The target is a DUF1971 domain-containing protein from Sphingomonadales.

Target sequence: MTANRFALPEAVTSYRRIGPFTSANLPGGLLREHRLKEGNWGRVEVKSGSIGFVWDDDGADKGGVAVVRARQTIIVPPTVPHHLQSLGEEFELEIEFLSEG

Starting nanobody, numbered sequentially along its chain: QVQLQESGGGLVQAGGSLRLSCAASGGTSSIYAMGWFRQAPGKEREFVAASYWNGGSTYYADSVRGRFTISRDNAKNTVYLEMNSLKPEDTAVYYCAALILPLDNELDPEFYPFWGQGTQVTVSS

In silico complex, binder last:
């Protein structure tokens, strides 16, 4: 498991899973700074290959690339800016969304 | 894979009304929001309106607020754009698009992975 900056709260409930995504169908905007709307948590699950994850907020992790590999996940809290980054290899990932109700 | 089909475009005189429809099929349970964008000749594609699939929140570009209404029929997986008080500057190809992520960027077309083919709206003076 990747060392996650954030953990899911106990009170969140999964409400959607989307994917699988590869370089062919990943929305291009996800490769640029974006954020989830308030109340929405994400769990990015890499199924094969690897992808880079970059935090864009002013925290201590700004600008560092976390490599998320097959069978690893990264947790995305609401409103914190971030983006995905291609590492030049094929990947397959899914994204699960969770809400507090 | 989500597929989108627009209809309802046409020629109308200034001051008139049109209603656009966009039917979604394939993978529709993945849709988070649907929106309308438009592109006039020689211009960039611009946001018009969006409706969230759950909760019913709507957003409008300033240029259409008060004249256009977005609505939807969940049973038909269809979103509508009621366009009233049309002006010549509303002339454009109107595109339906689907957003599948709960992002804080619904105005930016690059976050929409699925698009319809477009329907022409022409407003004559």
């Amino acid at each position: 498991m990747t060392a996650n900056r954030f953990a899911l709260p106990e009170a969140v409930t999964s409400y959607r899973r989307i994917g699988p995504f590869t370089s062919a169908n990943l929305p291009g905007g996800l490769l640029r700074e974006h954020r989830l709307k308030e109340g929405n948590w994400g769990r990015v699950e890499v199924k094969s290959g690897s992808i880079g994850f970059v935090w864009d907020d002013d925290g201590a992790d700004k600008g560092g690339v976390a490599v998320v590999r097959a069978r690893q996940t990264i947790i995305v809290p609401p409103t914190v800016p971030h983006h995905l980054q291609s590492l030049g290899e094929e990947f397959e990932l899914e994204i699960e969304f969770l809400s507090e109700g | 894979q989500v597929q989108l089909q627009e209809s309802g475009g046409g020629l109308v005189q200034a001051g008139g009304s049109l209603r656009l429809s966009c039917a979604a099929s394939g993978g529709t349970s993945s849709i988070y929001a649907m929106g309308w964008f438009r592109q006039a000749p020689g211009k960039e594609r611009e946001f018009v309106a969006a409706s969230y699939w759950n909760g019913g929140s709507t957003y409008y570009a300033d240029s259409v607020r008060g004249r256009f209404t977005i609505s939807r029929d969940n049973a038909k997986n269809t979103v509508y754009l009621e366009m009233n008080s049309l002006k010549p500057e509303d002339t454009a190809v109107y595109y339906c698009a689907a957003l599948i992520l709960p992002l804080d960027n619904e105005l930016d077309p690059e976050f929409y992975p699925f698009w319809g083919q477009g329907t022409q709206v022409t407003v004559s003076s």

All structures and outcomes here are computed predictions, and none has been tested by experiment.

## Step 1: Positions 110 and 111

The binder's CDR3 loop receives E to D at position 110 and F to D at position 111. E110 forms a salt bridge with target R32 and a backbone hydrogen bond with G29, while F111 rests against target G29 and H34.

Predicted binding is reduced, so the starting design remains the current lead. The variant has no reliable placement, perhaps because one aspartate shortens an acidic side chain and the other removes an aromatic surface.

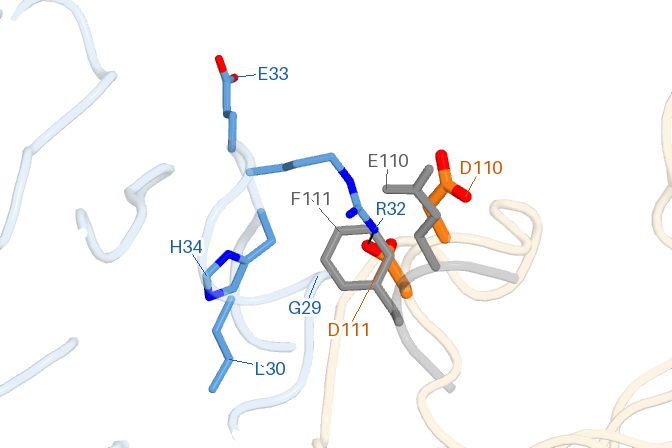
E to D at position 110 and F to D at position 111 near target G29, R32 and H34, with old side chains gray, new ones orange and target residues blue. Dashes in these pictures mark polar contacts in a single prediction; only those that persist from model to model count as bonds in the text.

## Step 2: Positions 100 and 106

The mutations are I to Y at position 100 and E to W at position 106. I100 touches target I18 and F21 and makes a backbone hydrogen bond to R16; E106 pairs with target K37.

Predicted binding is essentially unchanged, and neither mutation is kept. Y100 retains only I18, and W106 finds no steady partner. New contacts with target R16 and G28 may offset these losses and others at H34 and R35.

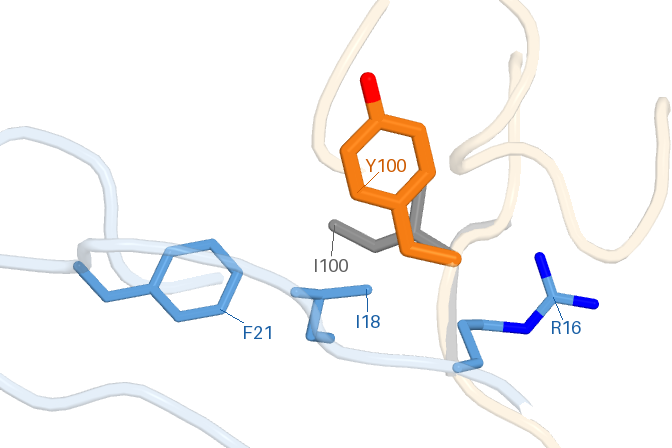
I to Y at position 100, beside target R16, I18 and F21.

## Step 3: Positions 108 and 110

D to Q at position 108 and E to Y at position 110 replace two acids that form salt bridges with target R32.

The variant ranks about level with the current lead, which stays. Q108 makes no lasting contact, and binder Y52 loses its hydrogen bond to target K37. Y110 keeps the backbone bond to target G29 and lies against R32, which may compensate for the missing charge pairs.

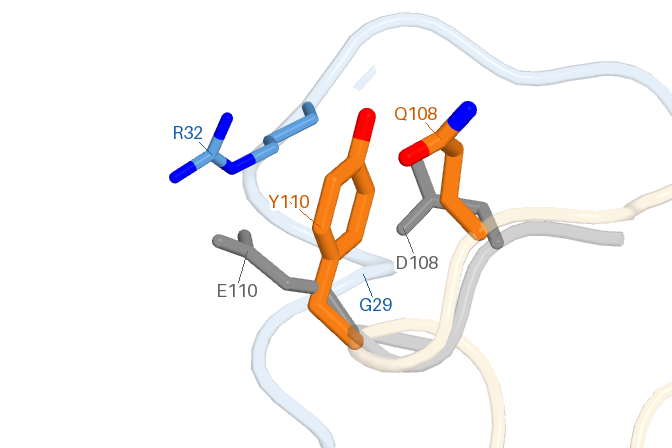
D to Q at position 108 and E to Y at position 110, with target G29 and R32.

## Step 4: Positions 100 and 104

I to W at position 100 alters the residue beside target I18 and F21. D to Y at position 104 replaces one that touches target R35 and bonds to its backbone.

The modelled interaction gets weaker, and the pair is dropped. No dependable bound arrangement emerges, so contacts cannot show which ring is responsible.

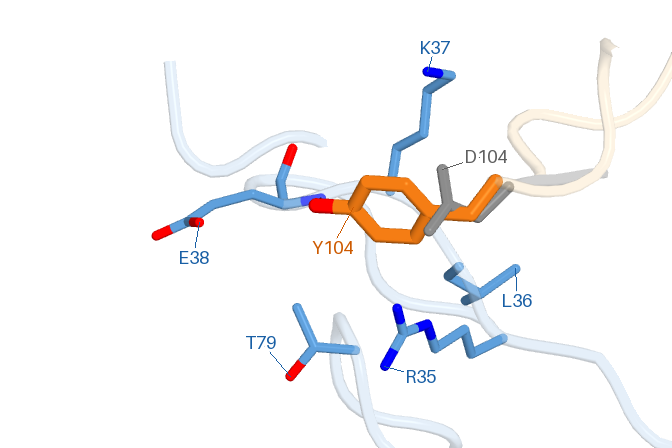
D to Y at position 104, near target R35, K37 and E38.

## Step 5: Positions 100 and 104 again

D to Y at position 104 now comes with I to L at position 100, again changing the residues at target R35 and at I18 and F21, respectively.

Predicted binding is greatly improved, making this the current lead. Y104 lies along target R35, L36 and K37 and hydrogen-bonds to the backbone of E38. L100 keeps target R16 and I18 but leaves F21. Tyrosine plausibly suits this target loop by offering both a broad face and a polar tip. Only position 100 differs from step 4, so leucine is clearly favored over tryptophan here.

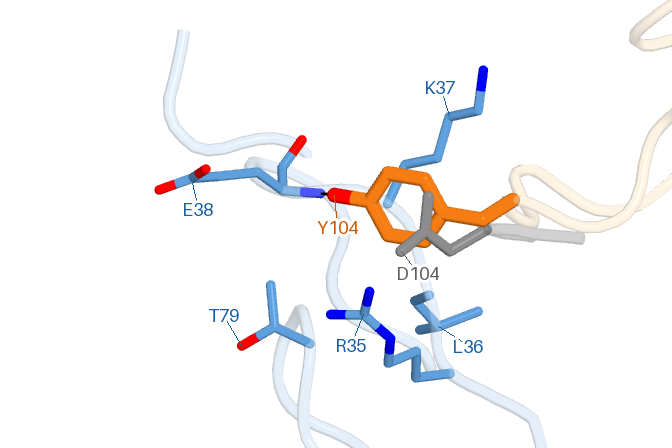
D to Y at position 104, alongside target R35, L36, K37 and E38.

## Step 6: Positions 105 and 110

Next come N to L at position 105 and E to Y at position 110. N105 only grazes target H34, while E110 shares backbone hydrogen bonds with target G28 and G29.

This variant ranks far lower and is discarded. Its placement is uncertain. Y110 is tolerated in step 3, which casts suspicion on L105, although the surrounding sequence differs.

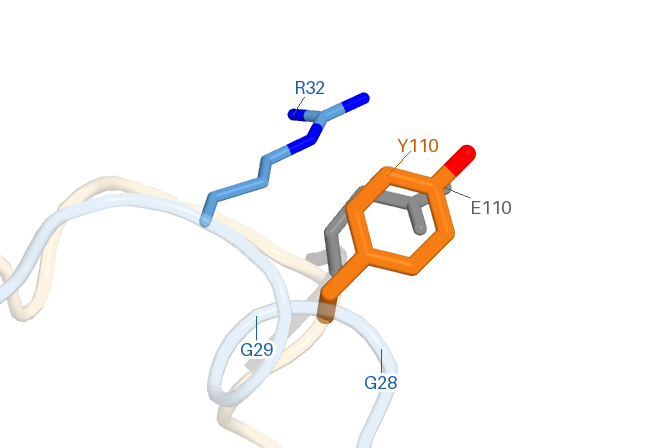
E to Y at position 110, near target G28, G29 and R32.

## Step 7: Positions 32 and 100

Y to Q at position 32, in CDR1, accompanies L to S at position 100. Y32 leans on target R16; L100 touches target I18 and makes a backbone bond to R16.

The modelled interaction gets stronger, and both mutations enter the current lead. Q32 hydrogen-bonds to target R16, S100 keeps its backbone bond, and binder P113 reaches target F21. A polar partner for arginine may outweigh several lost contacts, including the E106 salt bridge to target K37, but neither mutation is tested alone.

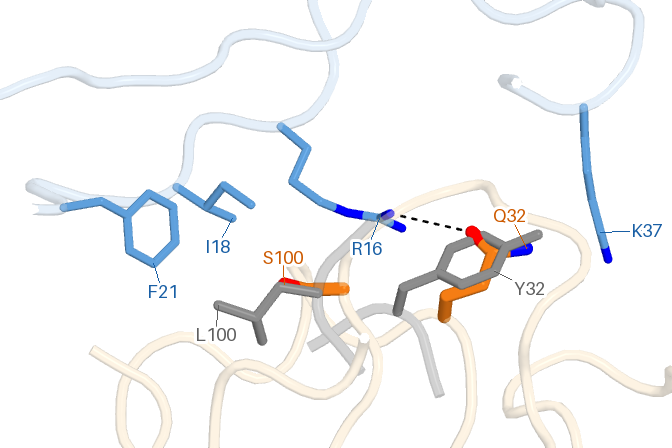
Y to Q at position 32 and L to S at position 100, with target R16, I18 and F21.

## Step 8: Positions 32 and 52

Q to E at position 32 and Y to M at position 52 replace residues that hydrogen-bond to target R16 and K37, respectively.

The design ranks higher and becomes the current lead. E32 forms a salt bridge with target R16, whereas M52 scarcely reaches K37. Binder E106 regains target K37, and binder L101 regains target L30. Charge pairing is a likely explanation, though the two mutations' contributions cannot be separated.

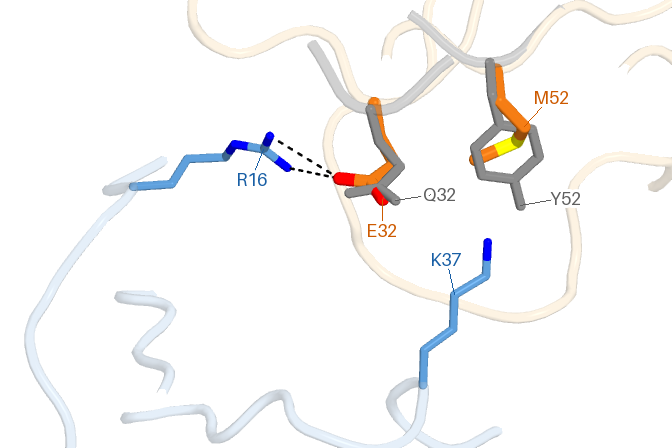
Q to E at position 32 and Y to M at position 52, beside target R16 and K37.

## Step 9: Positions 104 and 111

The mutations are Y to E at position 104 and F to Y at position 111. Y104 contacts target R35, K37 and E38, and F111 covers target G29, L30 and H34.

Predicted binding is sharply reduced, and the current lead stands. E104 touches only target K37. Y111 gains a hydrogen bond to the backbone of target G29 but loses L30. Added charge and polarity apparently cannot replace the lost packing.

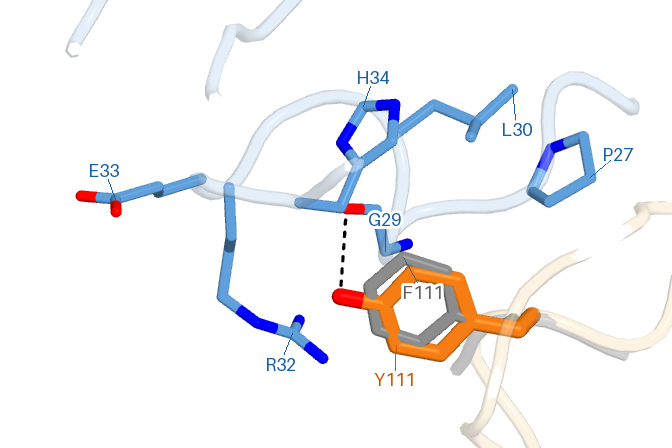
F to Y at position 111, among target G29, L30 and H34.

## Step 10: Positions 101 and 108

L to R at position 101 is paired with D to S at position 108. L101 nestles among target I18, L30 and F97; D108 forms a salt bridge with target R32.

The modelled interaction gets much weaker, and both are rejected. No trustworthy complex is predicted. Since step 3 tolerates losing D108, a charge in the hydrophobic patch is the likelier cause.

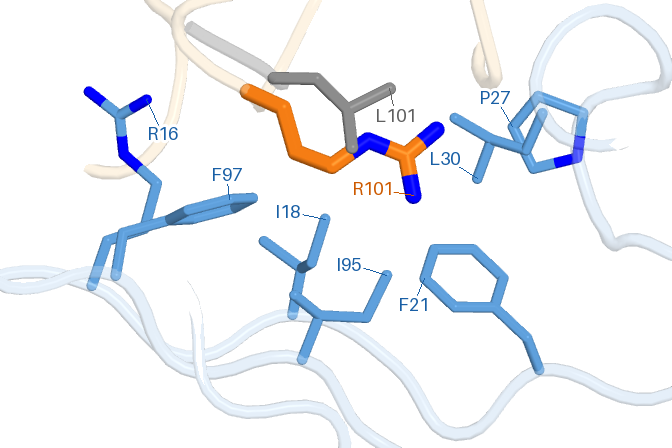
L to R at position 101, overlaid on the earlier design's pose near target I18, L30 and F97.

## Step 11: Positions 31 and 102

This step makes I to D at position 31 and P to L at position 102. I31 brushes target R16, while P102 sits against target N40 and F97 and bonds backbone to backbone with K37.

The variant ranks far below the current lead and is set aside. It cannot be placed reliably. Proline's rigid ring may help shape CDR3, though D31 could also be responsible.

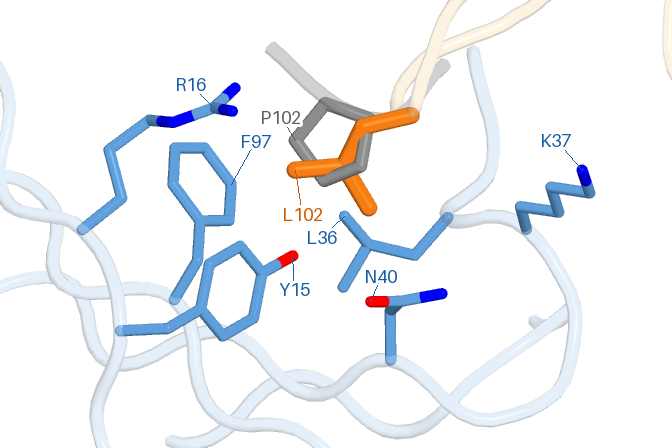
P to L at position 102, near target K37, N40 and F97.

## Step 12: Positions 100 and 103

S to A at position 100 comes with L to V at position 103. S100 makes a backbone bond to target R16, and L103 touches target H34 and L36.

Predicted binding is improved, and both mutations are carried forward. A100 keeps the bond and adds contact with target I18, while V103 only skims target H34 through K37. Alanine's methyl group may suit the nonpolar I18; the contacts reveal no obvious benefit from valine.

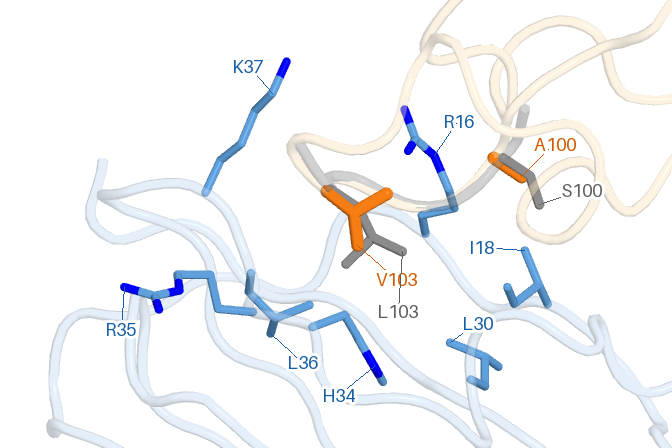
S to A at position 100 and L to V at position 103, with target R16, I18, H34 and L36.

## Step 13: Positions 108 and 111

D to T at position 108 removes a charged partner of target R32, and F to P at position 111 replaces the ring against target G29, L30 and H34.

The result ranks much lower, leaving the current lead in place. Its binding geometry is unresolved. Proline may both sacrifice aromatic packing and distort the loop, but its effect is not isolated.

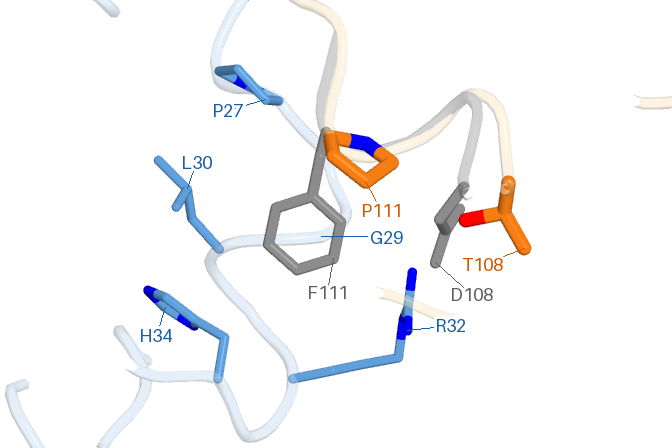
D to T at position 108 and F to P at position 111, overlaid on the earlier design's pose near target L30, R32 and H34.

## Step 14: Positions 32 and 111

The mutations are E to W at position 32 and F to H at position 111. E32 pairs with target R16, and F111 meets target G29, L30 and H34.

Predicted binding is greatly reduced, so neither is retained. No convincing placement is found. Losing a salt bridge while making the ring at 111 smaller and more polar could account for this.

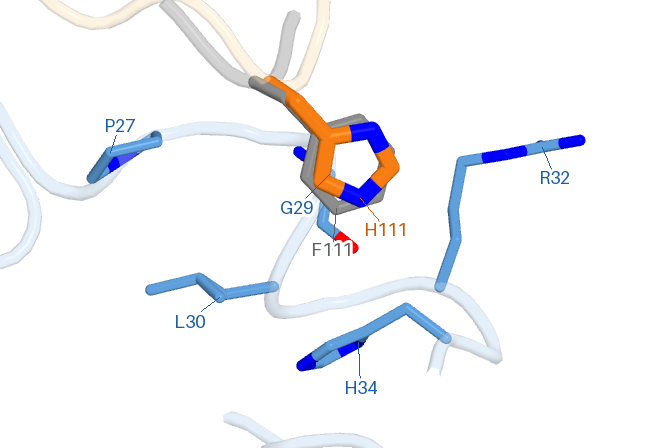
F to H at position 111, beside target G29, L30 and H34.

## Step 15: Positions 32 and 100 again

E to Y at position 32 and A to I at position 100 restore two starting residues. E32 and A100 both bond to target R16, and A100 also touches target I18.

The modelled interaction gets far weaker, and the current lead is kept. Y32 rests on target R16 and K37, and I100 on target I18 and F21. However, R16 loses its salt bridge and its backbone bonds from binder positions 30 and 100, gaining one from I31. The extra packing seems a poor exchange for that polar network.

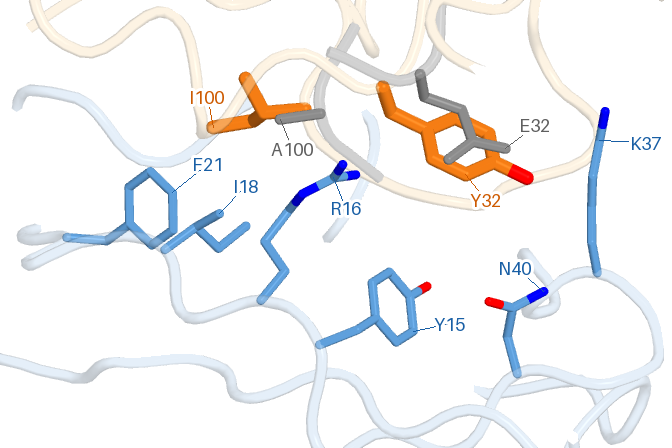
E to Y at position 32 and A to I at position 100, with target R16, I18, F21 and K37.

## Step 16: Positions 102 and 110

P to W at position 102 joins E to D at position 110. P102 contacts target K37, N40 and F97, and E110 engages target G28, G29 and R32.

The variant ranks far lower and is not adopted. Both positions keep their partners, and W102 adds target Y15 and R16, but binder E32 switches its salt bridge from target R16 to K37. The bulky indole may disturb the arrangement around R16 despite making more contacts.

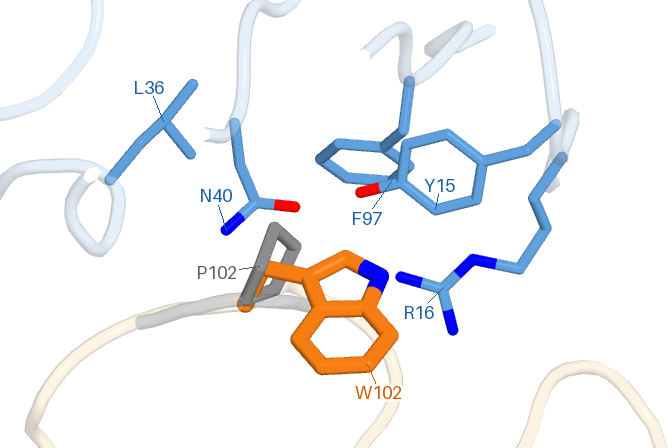
P to W at position 102, among target Y15, R16, N40 and F97.

## What the predictions favor

The best design comes from step 12 and ranks far above the start, with a confidently predicted interface. Its new residues are E32, M52, A100, V103 and Y104.

Final sequence: QVQLQESGGGLVQAGGSLRLSCAASGGTSSIEAMGWFRQAPGKEREFVAASMWNGGSTYYADSVRGRFTISRDNAKNTVYLEMNSLKPEDTAVYYCAALALPVYNELDPEFYPFWGQGTQVTVSS

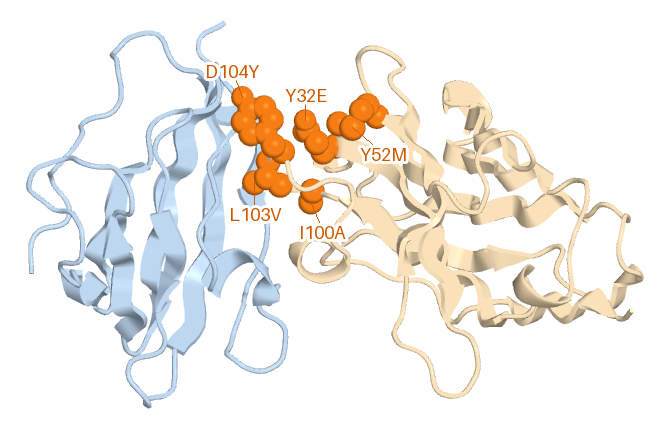
The final complex, with the target pale blue, the binder pale orange and side chains that differ from the start as orange spheres.

Because mutations come in pairs, most single-position preferences are inferences. Around target R16, the predictions favor glutamate at binder position 32, backbone bonds from positions 30 and 100, and a small side chain at 100. They favor leucine at 101 against target I18, L30 and F97, proline at 102, tyrosine at 104 along target R35 to E38, and phenylalanine at 111 against target G29, L30 and H34. Binder acids at 106, 108 and 110 pair with target K37 and R32 but appear more replaceable.

The predictions argue against charge at binder positions 101 and 104, larger residues at 102, tryptophan at 100, replacing F111, and added bulk that disrupts the polar contacts with target R16.